# A nanobody against a DUF1801 domain protein

The starting design is a 126-residue nanobody (VHH) that lays its long CDR3 across a DUF1801 domain-containing protein from Terriglobia. Every structure and binding effect described here is a computational prediction, not a measurement.

Target: MPAARKAPSKANADFKPVFAALQQILKPYEGRLKAVHDNPDYYYLETHEPTYKNRRMFFAAVRTGRNYVSYHLMPVYGIPELQKSISPALKKRMQGKACFNFTQVDEACFKELAALTKEGFAKFKNIKFI

Starting design: QVQLQESGGGLVQAGGSLTLSCAVSGLTFDDVDMGWFRQAPGKEREFVAAIDSDDGKTYYTDSVKGRFTISRDNAKNTVFLQMNSLKPEDTAVYYCAAIMIFPWGESGSLAFMLYWGQGTQVTVSS

Backbone model:
């Protein structure tokens, strides 16, 4: 995948490889989770079945924005133990408590995100939100 | 700024009762769902009960249904867990949680954010 440019704040052609790599982290969960958006700039997973308050729960998403491709991982938002395990390198990409922003493919950070996603899925089941 | 403070834990004989309380500050209490979770040694934190901020509907994990009752007092910004017919298996640190629920995207699914208290130990002896 080509390296992303360090250009000033805009979404451009280099974001497609970033989106694809992040989407691949989530693809293994299709089937156990439902993809309710699946297009070139937005991939969104939620639970198949209603859970808390008879509503489906958001799990994770990848979205191409103006300035970044964002990886949203709801278990990190709701489960403090997952935030404490995040490496310094991945923390530099965080915005808020559950959003990780990238302008280029970062294989080390993406491997860490894959591990966080796996642990997040297991912990969501334990707190009965999925 | 958000603070959740549990109280009421302790040592109790099997078959006994305890009432846990949780005082909440730093958020609009009437707008958030409240819940109780617990964590036994060596286990993951698990859901126990929740109470809806709008209609007061309650939710319980199966192992506590009929024995535990969650309630809230919006005038005092306080949530309670009445625990009856306690069993040794109920031994855990009990955590109060504020549960902020909001719609995410256009799908109508929910997202959430949890604020945790410090926990209070409940020990049920045989």
């Amino acid at each position: 995948m080509p390296a992303a440019r360090k250009a000033p704040s805009k979404a451009n052609a280099d974001f497609k490889p970033v989106f694809a790599a992040l989407q691949q982290i989530l693809k293994p969960y299709e089937g156990r989770l439902k993809a309710v958006h699946d297009n070139p700039d937005y991939y969104y997973l939620e639970t198949h079945e209603p859970t808390y308050k008879n509503r489906r729960m958001f799990f994770a998403a990848v979205r191409t924005g103006r300035n970044y491709v964002s990886y949203h991982l709801m278990p990190v938002y709701g489960i403090p133990e997952l935030q404490k395990s995040i490496s310094p390198a991945l923390k530099k990409r965080m915005q808020g408590k559950a959003c990780f922003n990238f302008t280029q493919v970062d294989e080390a950070c993406f491997k860490e995100l894959a591990a966080l996603t796996k642990e997040g899925f297991a912990k969501f089941k334990n707190i009965k939100f999925i | 700024q958000v603070q959740l403070q549990e109280s009421g834990g302790g040592l109790v004989q099997a078959g006994g009762s305890l009432t846990l309380s949780c005082a909440v500050s730093g958020l609009t209490f009437d707008d958030v769902d409240m819940g109780w979770f617990r964590q036994a040694p060596g286990k993951e934190r698990e859901f126990v009960a929740a109470i809806d901020s709008d209609d007061g509907k309650t939710y319980y994990t199966d192992s506590v249904k009929g024995r535990f009752t969650i309630s809230r007092d919006n005038a005092k910004n306080t949530v309670f867990l009445q625990m009856n017919s306690l069993k040794p298996e109920d031994t855990a640190v009990y955590y109060c949680a504020a549960i902020m629920i909001f719609p995410w995207g256009e799908s109508g699914s929910l997202a959430f954010m949890l604020y945790w208290g410090q926990g209070t130990q409940v020990t049920v002896s045989s």

Numbering is sequential along each chain, with no antibody scheme. In CDR3, W104, S107 and S109 meet the target's strands around Y44 and E46, while L110 pairs its backbone with target R56 and F58. Binder F112 sits among target M57, M74, G78, F124 and F129. From CDR1 and CDR2, D33 and D52 form salt bridges with target K53, and the framework leans on target P80, I127 and K128.

## CDR3 on the strands and the hydrophobic patch

The first mutant examined is S109N, and predicted binding is diminished by it. The binder's serine hydrogen-bonds to target Y44 and E46 and rests against F58. The mutant cannot be placed reliably, but asparagine is probably too large for this polar niche.

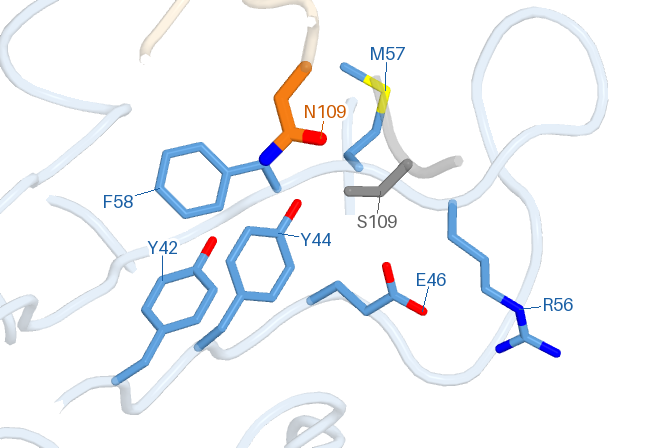
S109N laid onto the earlier pose near target Y44, E46 and F58, with the old side chain gray, the new one orange and target residues blue. Dashes in these pictures mark polar contacts in a single prediction; the text goes by what most predictions agree on, which may be fewer bonds.

The expected effect of I99V+A111D on affinity is strongly detrimental. Binder I99 touches target F129, and A111 touches target M74. No dependable pose emerges, so the cause is inferred: valine shortens one greasy contact, and aspartate puts a charge against the other.

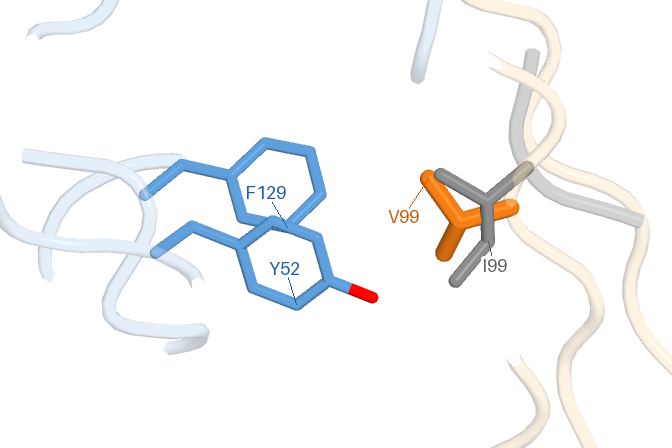
I99V with target Y52 and F129.

I99M+W104F is evaluated next, and the predicted call is favorable. The longer, flexible M99 keeps target F129 and also reaches I127. F104 holds on to target F58 but gives up tryptophan's contacts with Y44 and H72, including a backbone hydrogen bond to Y44. Elsewhere, binder D54 gains salt bridges with target K53 and R55, while binder G108 loses its bond to R55. Neither change can be credited alone, and both are carried into the running best.

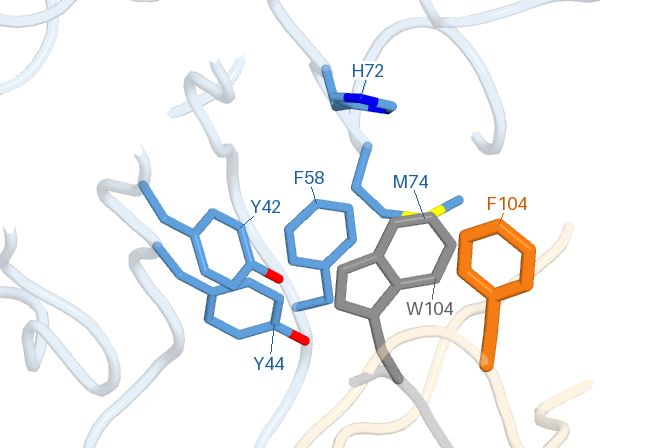
W104F with target Y44, F58 and H72.

Mutant F102V+S109M behaves as a severely compromised binder in the model, with no trustworthy pose. It removes an aromatic ring from target Y77 and replaces the hydroxyl serving target Y44 and E46 with a long nonpolar chain. Either could be responsible.

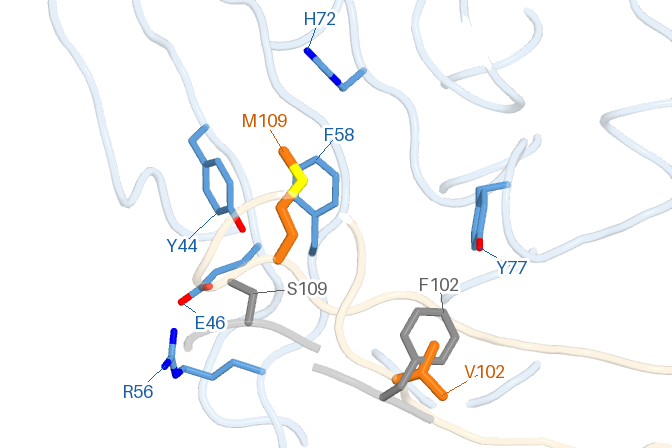
S109M and F102V laid onto the earlier pose near target Y44, E46 and Y77.

## The flanks of CDR3 and the charged rim

The predicted effect of L114I on binding is highly detrimental. In the running best, L114 makes a backbone hydrogen bond with target G78, and the mutant's placement is uncertain. Isoleucine has the same backbone, so that contact does not explain the loss. Leucine's particular shape may help the loop sit correctly.

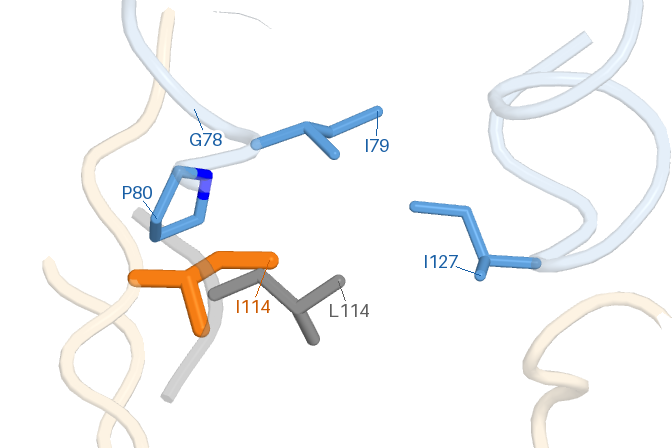
L114I with target G78, I79, P80 and I127.

Following G105L+A111I, the modelled complex is far less stable and has no clear arrangement. Binder G105 only grazes target Y44, and A111 lies against target M74. Added bulk may crowd either site, and losing glycine may restrict the loop's turn.

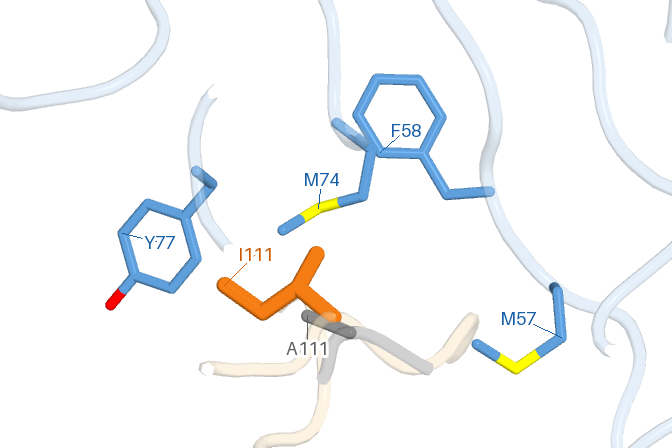
A111I with target M57, F58, M74 and Y77.

Here D33S+F102V is examined, and predicted binding is greatly diminished. Binder D33 hydrogen-bonds to target Y52 and pairs with K53, a salt bridge that serine cannot make. Valine again removes the ring facing target Y77. With no reliable pose, the two costs cannot be separated.

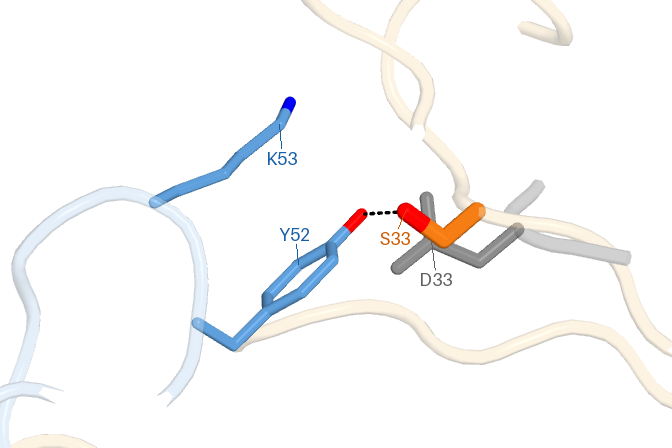
D33S with target Y52 and K53.

For E106D+L114I, the computed effect on affinity is strongly detrimental, and the pose is unresolved. Binder E106 lies against target Y42 and forms a salt bridge with R63. The shorter aspartate might fall short, but L114I is damaging enough alone to account for the result.

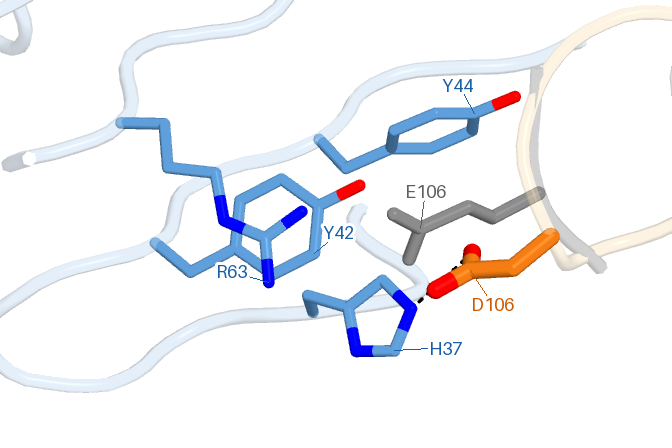
E106D with target H37, Y42, Y44 and R63.

The predicted call on M99I+L114I is very unfavorable, again without a settled pose. It undoes the methionine that reaches target I127 and F129 and alters the residue bonded to target G78. Because L114I is present, this says little about position 99.

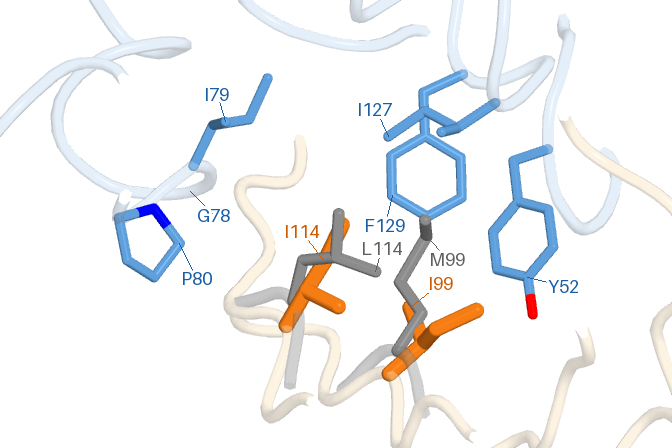
L114I and M99I with target G78, I127 and F129.

## The CDR3 stretch from the strands to the helix

Mutant S109I+L114F is modelled as a much poorer binder, with no credible placement. Isoleucine cannot supply serine's hydrogen bonds to target Y44 and E46, and phenylalanine puts a rigid ring beside the backbone link to target G78. Both positions have already proved sensitive.

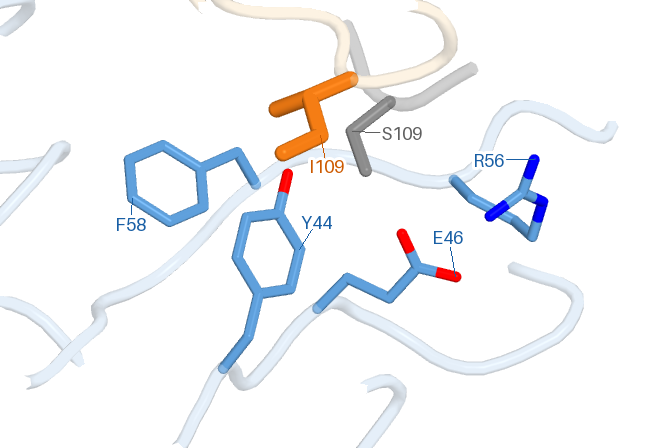
S109I laid onto the earlier pose near target Y44, E46, R56 and F58.

The expected effect of I101F+F112M is very detrimental. Binder I101 rests on target Y52, while F112 fills a hollow lined by target M57, M74, G78, I79, F124, I127 and F129. The mutant's pose is unreliable. Methionine plausibly fills the hollow less well than a ring, though added bulk at 101 may also matter.

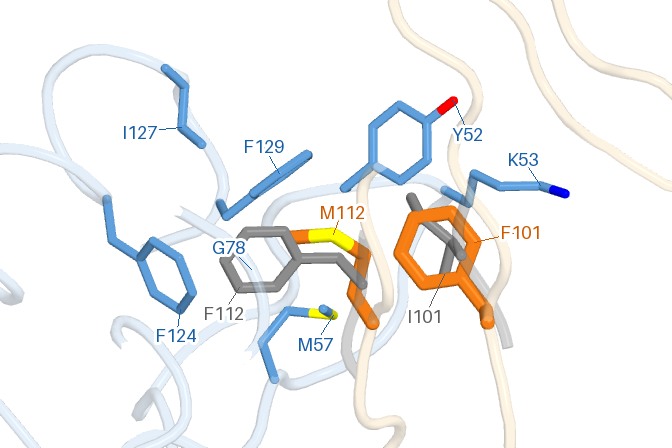
F112M and I101F with target Y52, M57, F124 and F129.

Following L110Q+L114I, the predicted complex is much less stable and poorly defined. Binder L110 lies along target R55 and M57 while pairing its backbone with R56 and F58. Glutamine would make this contact polar, but L114I masks any cost of that.

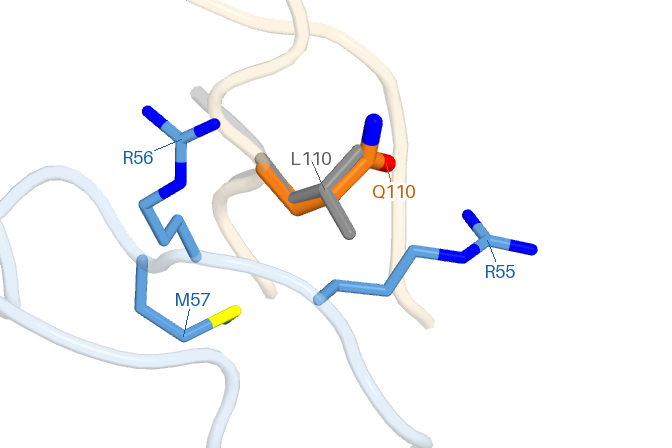
L110Q with target R55, R56 and M57.

Here M113K is examined, and predicted binding is greatly enhanced. Methionine simply rests against target Y77. Lysine keeps that contact and adds a hydrogen bond to the Y77 backbone, while binder F104 now reaches target H72. A long chain ending in a donor seems well suited to this helix, offering both packing and a partner for a backbone carbonyl. M113K joins the running best.

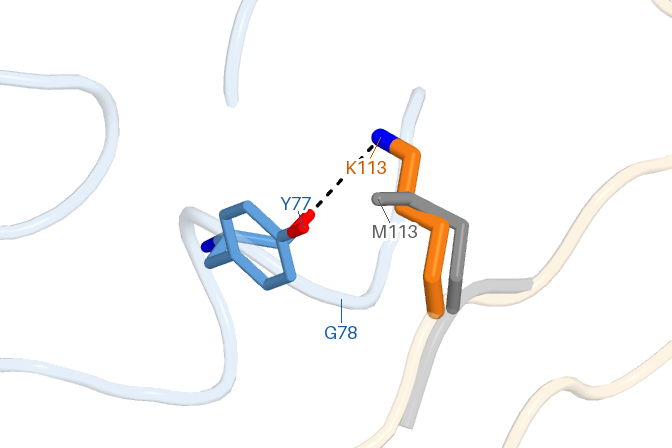
M113K with target Y77 and G78.

## The target's basic loop and its neighbors

The computed effect of D33H+L110I on affinity is detrimental. H33 touches target Y52 but lacks aspartate's hydrogen bond to it and salt bridge with K53. Binder D52 loses its bridge to that lysine too. I110 preserves leucine's contacts and adds target Y52, so the lost charge pairing is the likelier cause.

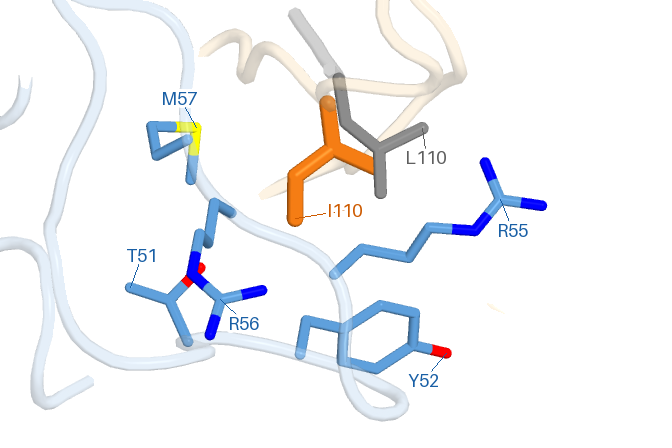
L110I with target Y52, R55, R56 and M57.

G108S+S109Q is evaluated, and the prediction is strongly unfavorable. Binder position 108 only brushes target R56, before and after. Q109 keeps the bond to target Y44 but loses E46 and F58. Binder L110 also loses its backbone bond to target R56, and K113 no longer lies against target Y77. This suggests that extra bulk displaces the loop.

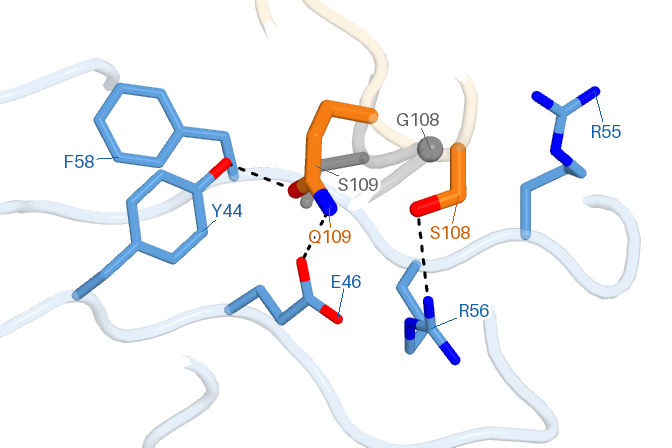
S109Q and G108S with target Y44, E46, R56 and F58.

Mutant D52S is predicted to bind about as well as the running best, which stays unchanged. Serine trades the salt bridge with target K53 for a hydrogen bond and remains against its side chain. That seems sufficient, perhaps because binder D33 still supplies a countercharge.

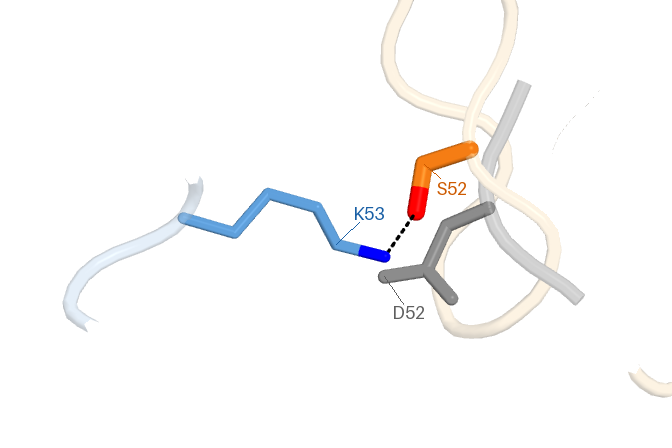
D52S with target K53.

The modelled effect of K113R+L114G is highly detrimental. R113 still lies on target Y77 but loses the hydrogen bond to its backbone, while G114 keeps its bond to target G78. Binder M99 slips off target Y52 and F129, and F112 off M57, despite new contacts made by binder E44 and F104. Arginine's broader tip or glycine's flexibility could be responsible.

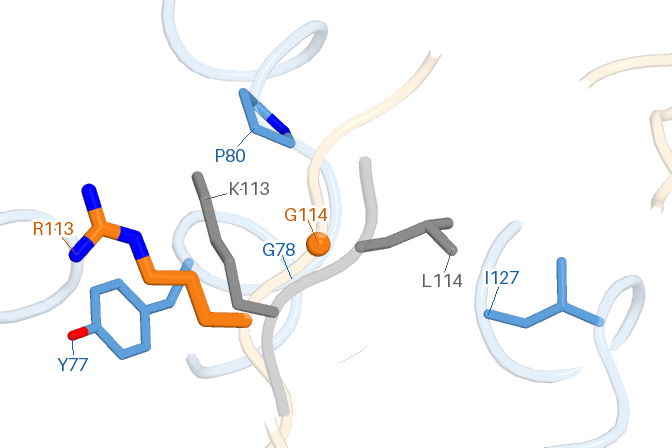
K113R and L114G with target Y77, G78, P80 and I127.

## What the target wants

The best design overall is I99M+W104F+M113K. It is predicted to bind far better than the start, and its interface is modelled with confidence.

Final design: QVQLQESGGGLVQAGGSLTLSCAVSGLTFDDVDMGWFRQAPGKEREFVAAIDSDDGKTYYTDSVKGRFTISRDNAKNTVFLQMNSLKPEDTAVYYCAAMMIFPFGESGSLAFKLYWGQGTQVTVSS

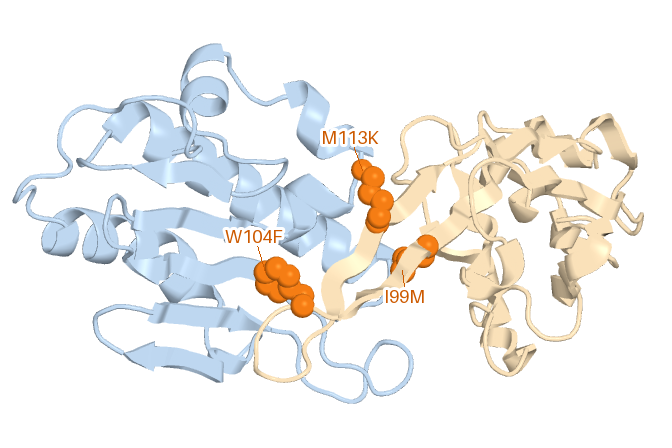
The whole final complex, with the target pale blue, the binder pale orange and side chains that differ from the start as orange spheres.

The predictions favor a CDR3 whose residues 109 to 114 fit the target closely. The clearest evidence comes from single changes: keep serine at 109 for target Y44 and E46, lysine at 113 for the side chain and backbone of target Y77, and leucine at 114 beside target G78. M99 and F104 are favored as a pair, for nonpolar contact with target F129 and F58.

Combined changes give weaker support for a ring at 112 in the hydrophobic hollow, another at 102 against target Y77, and alanine at 111 against target M74. They also point to an aliphatic residue at 110, with its backbone paired to target R56 and F58, and aspartate at 33 for target Y52 and K53. Binder position 52 accepts either aspartate or serine.

The models argue against anything larger at 109 and against isoleucine at 114. More tentatively, they discourage other replacements at 114, bulk or charge at 111, side chains on the glycines at 105 and 108, and removing the charge at 33.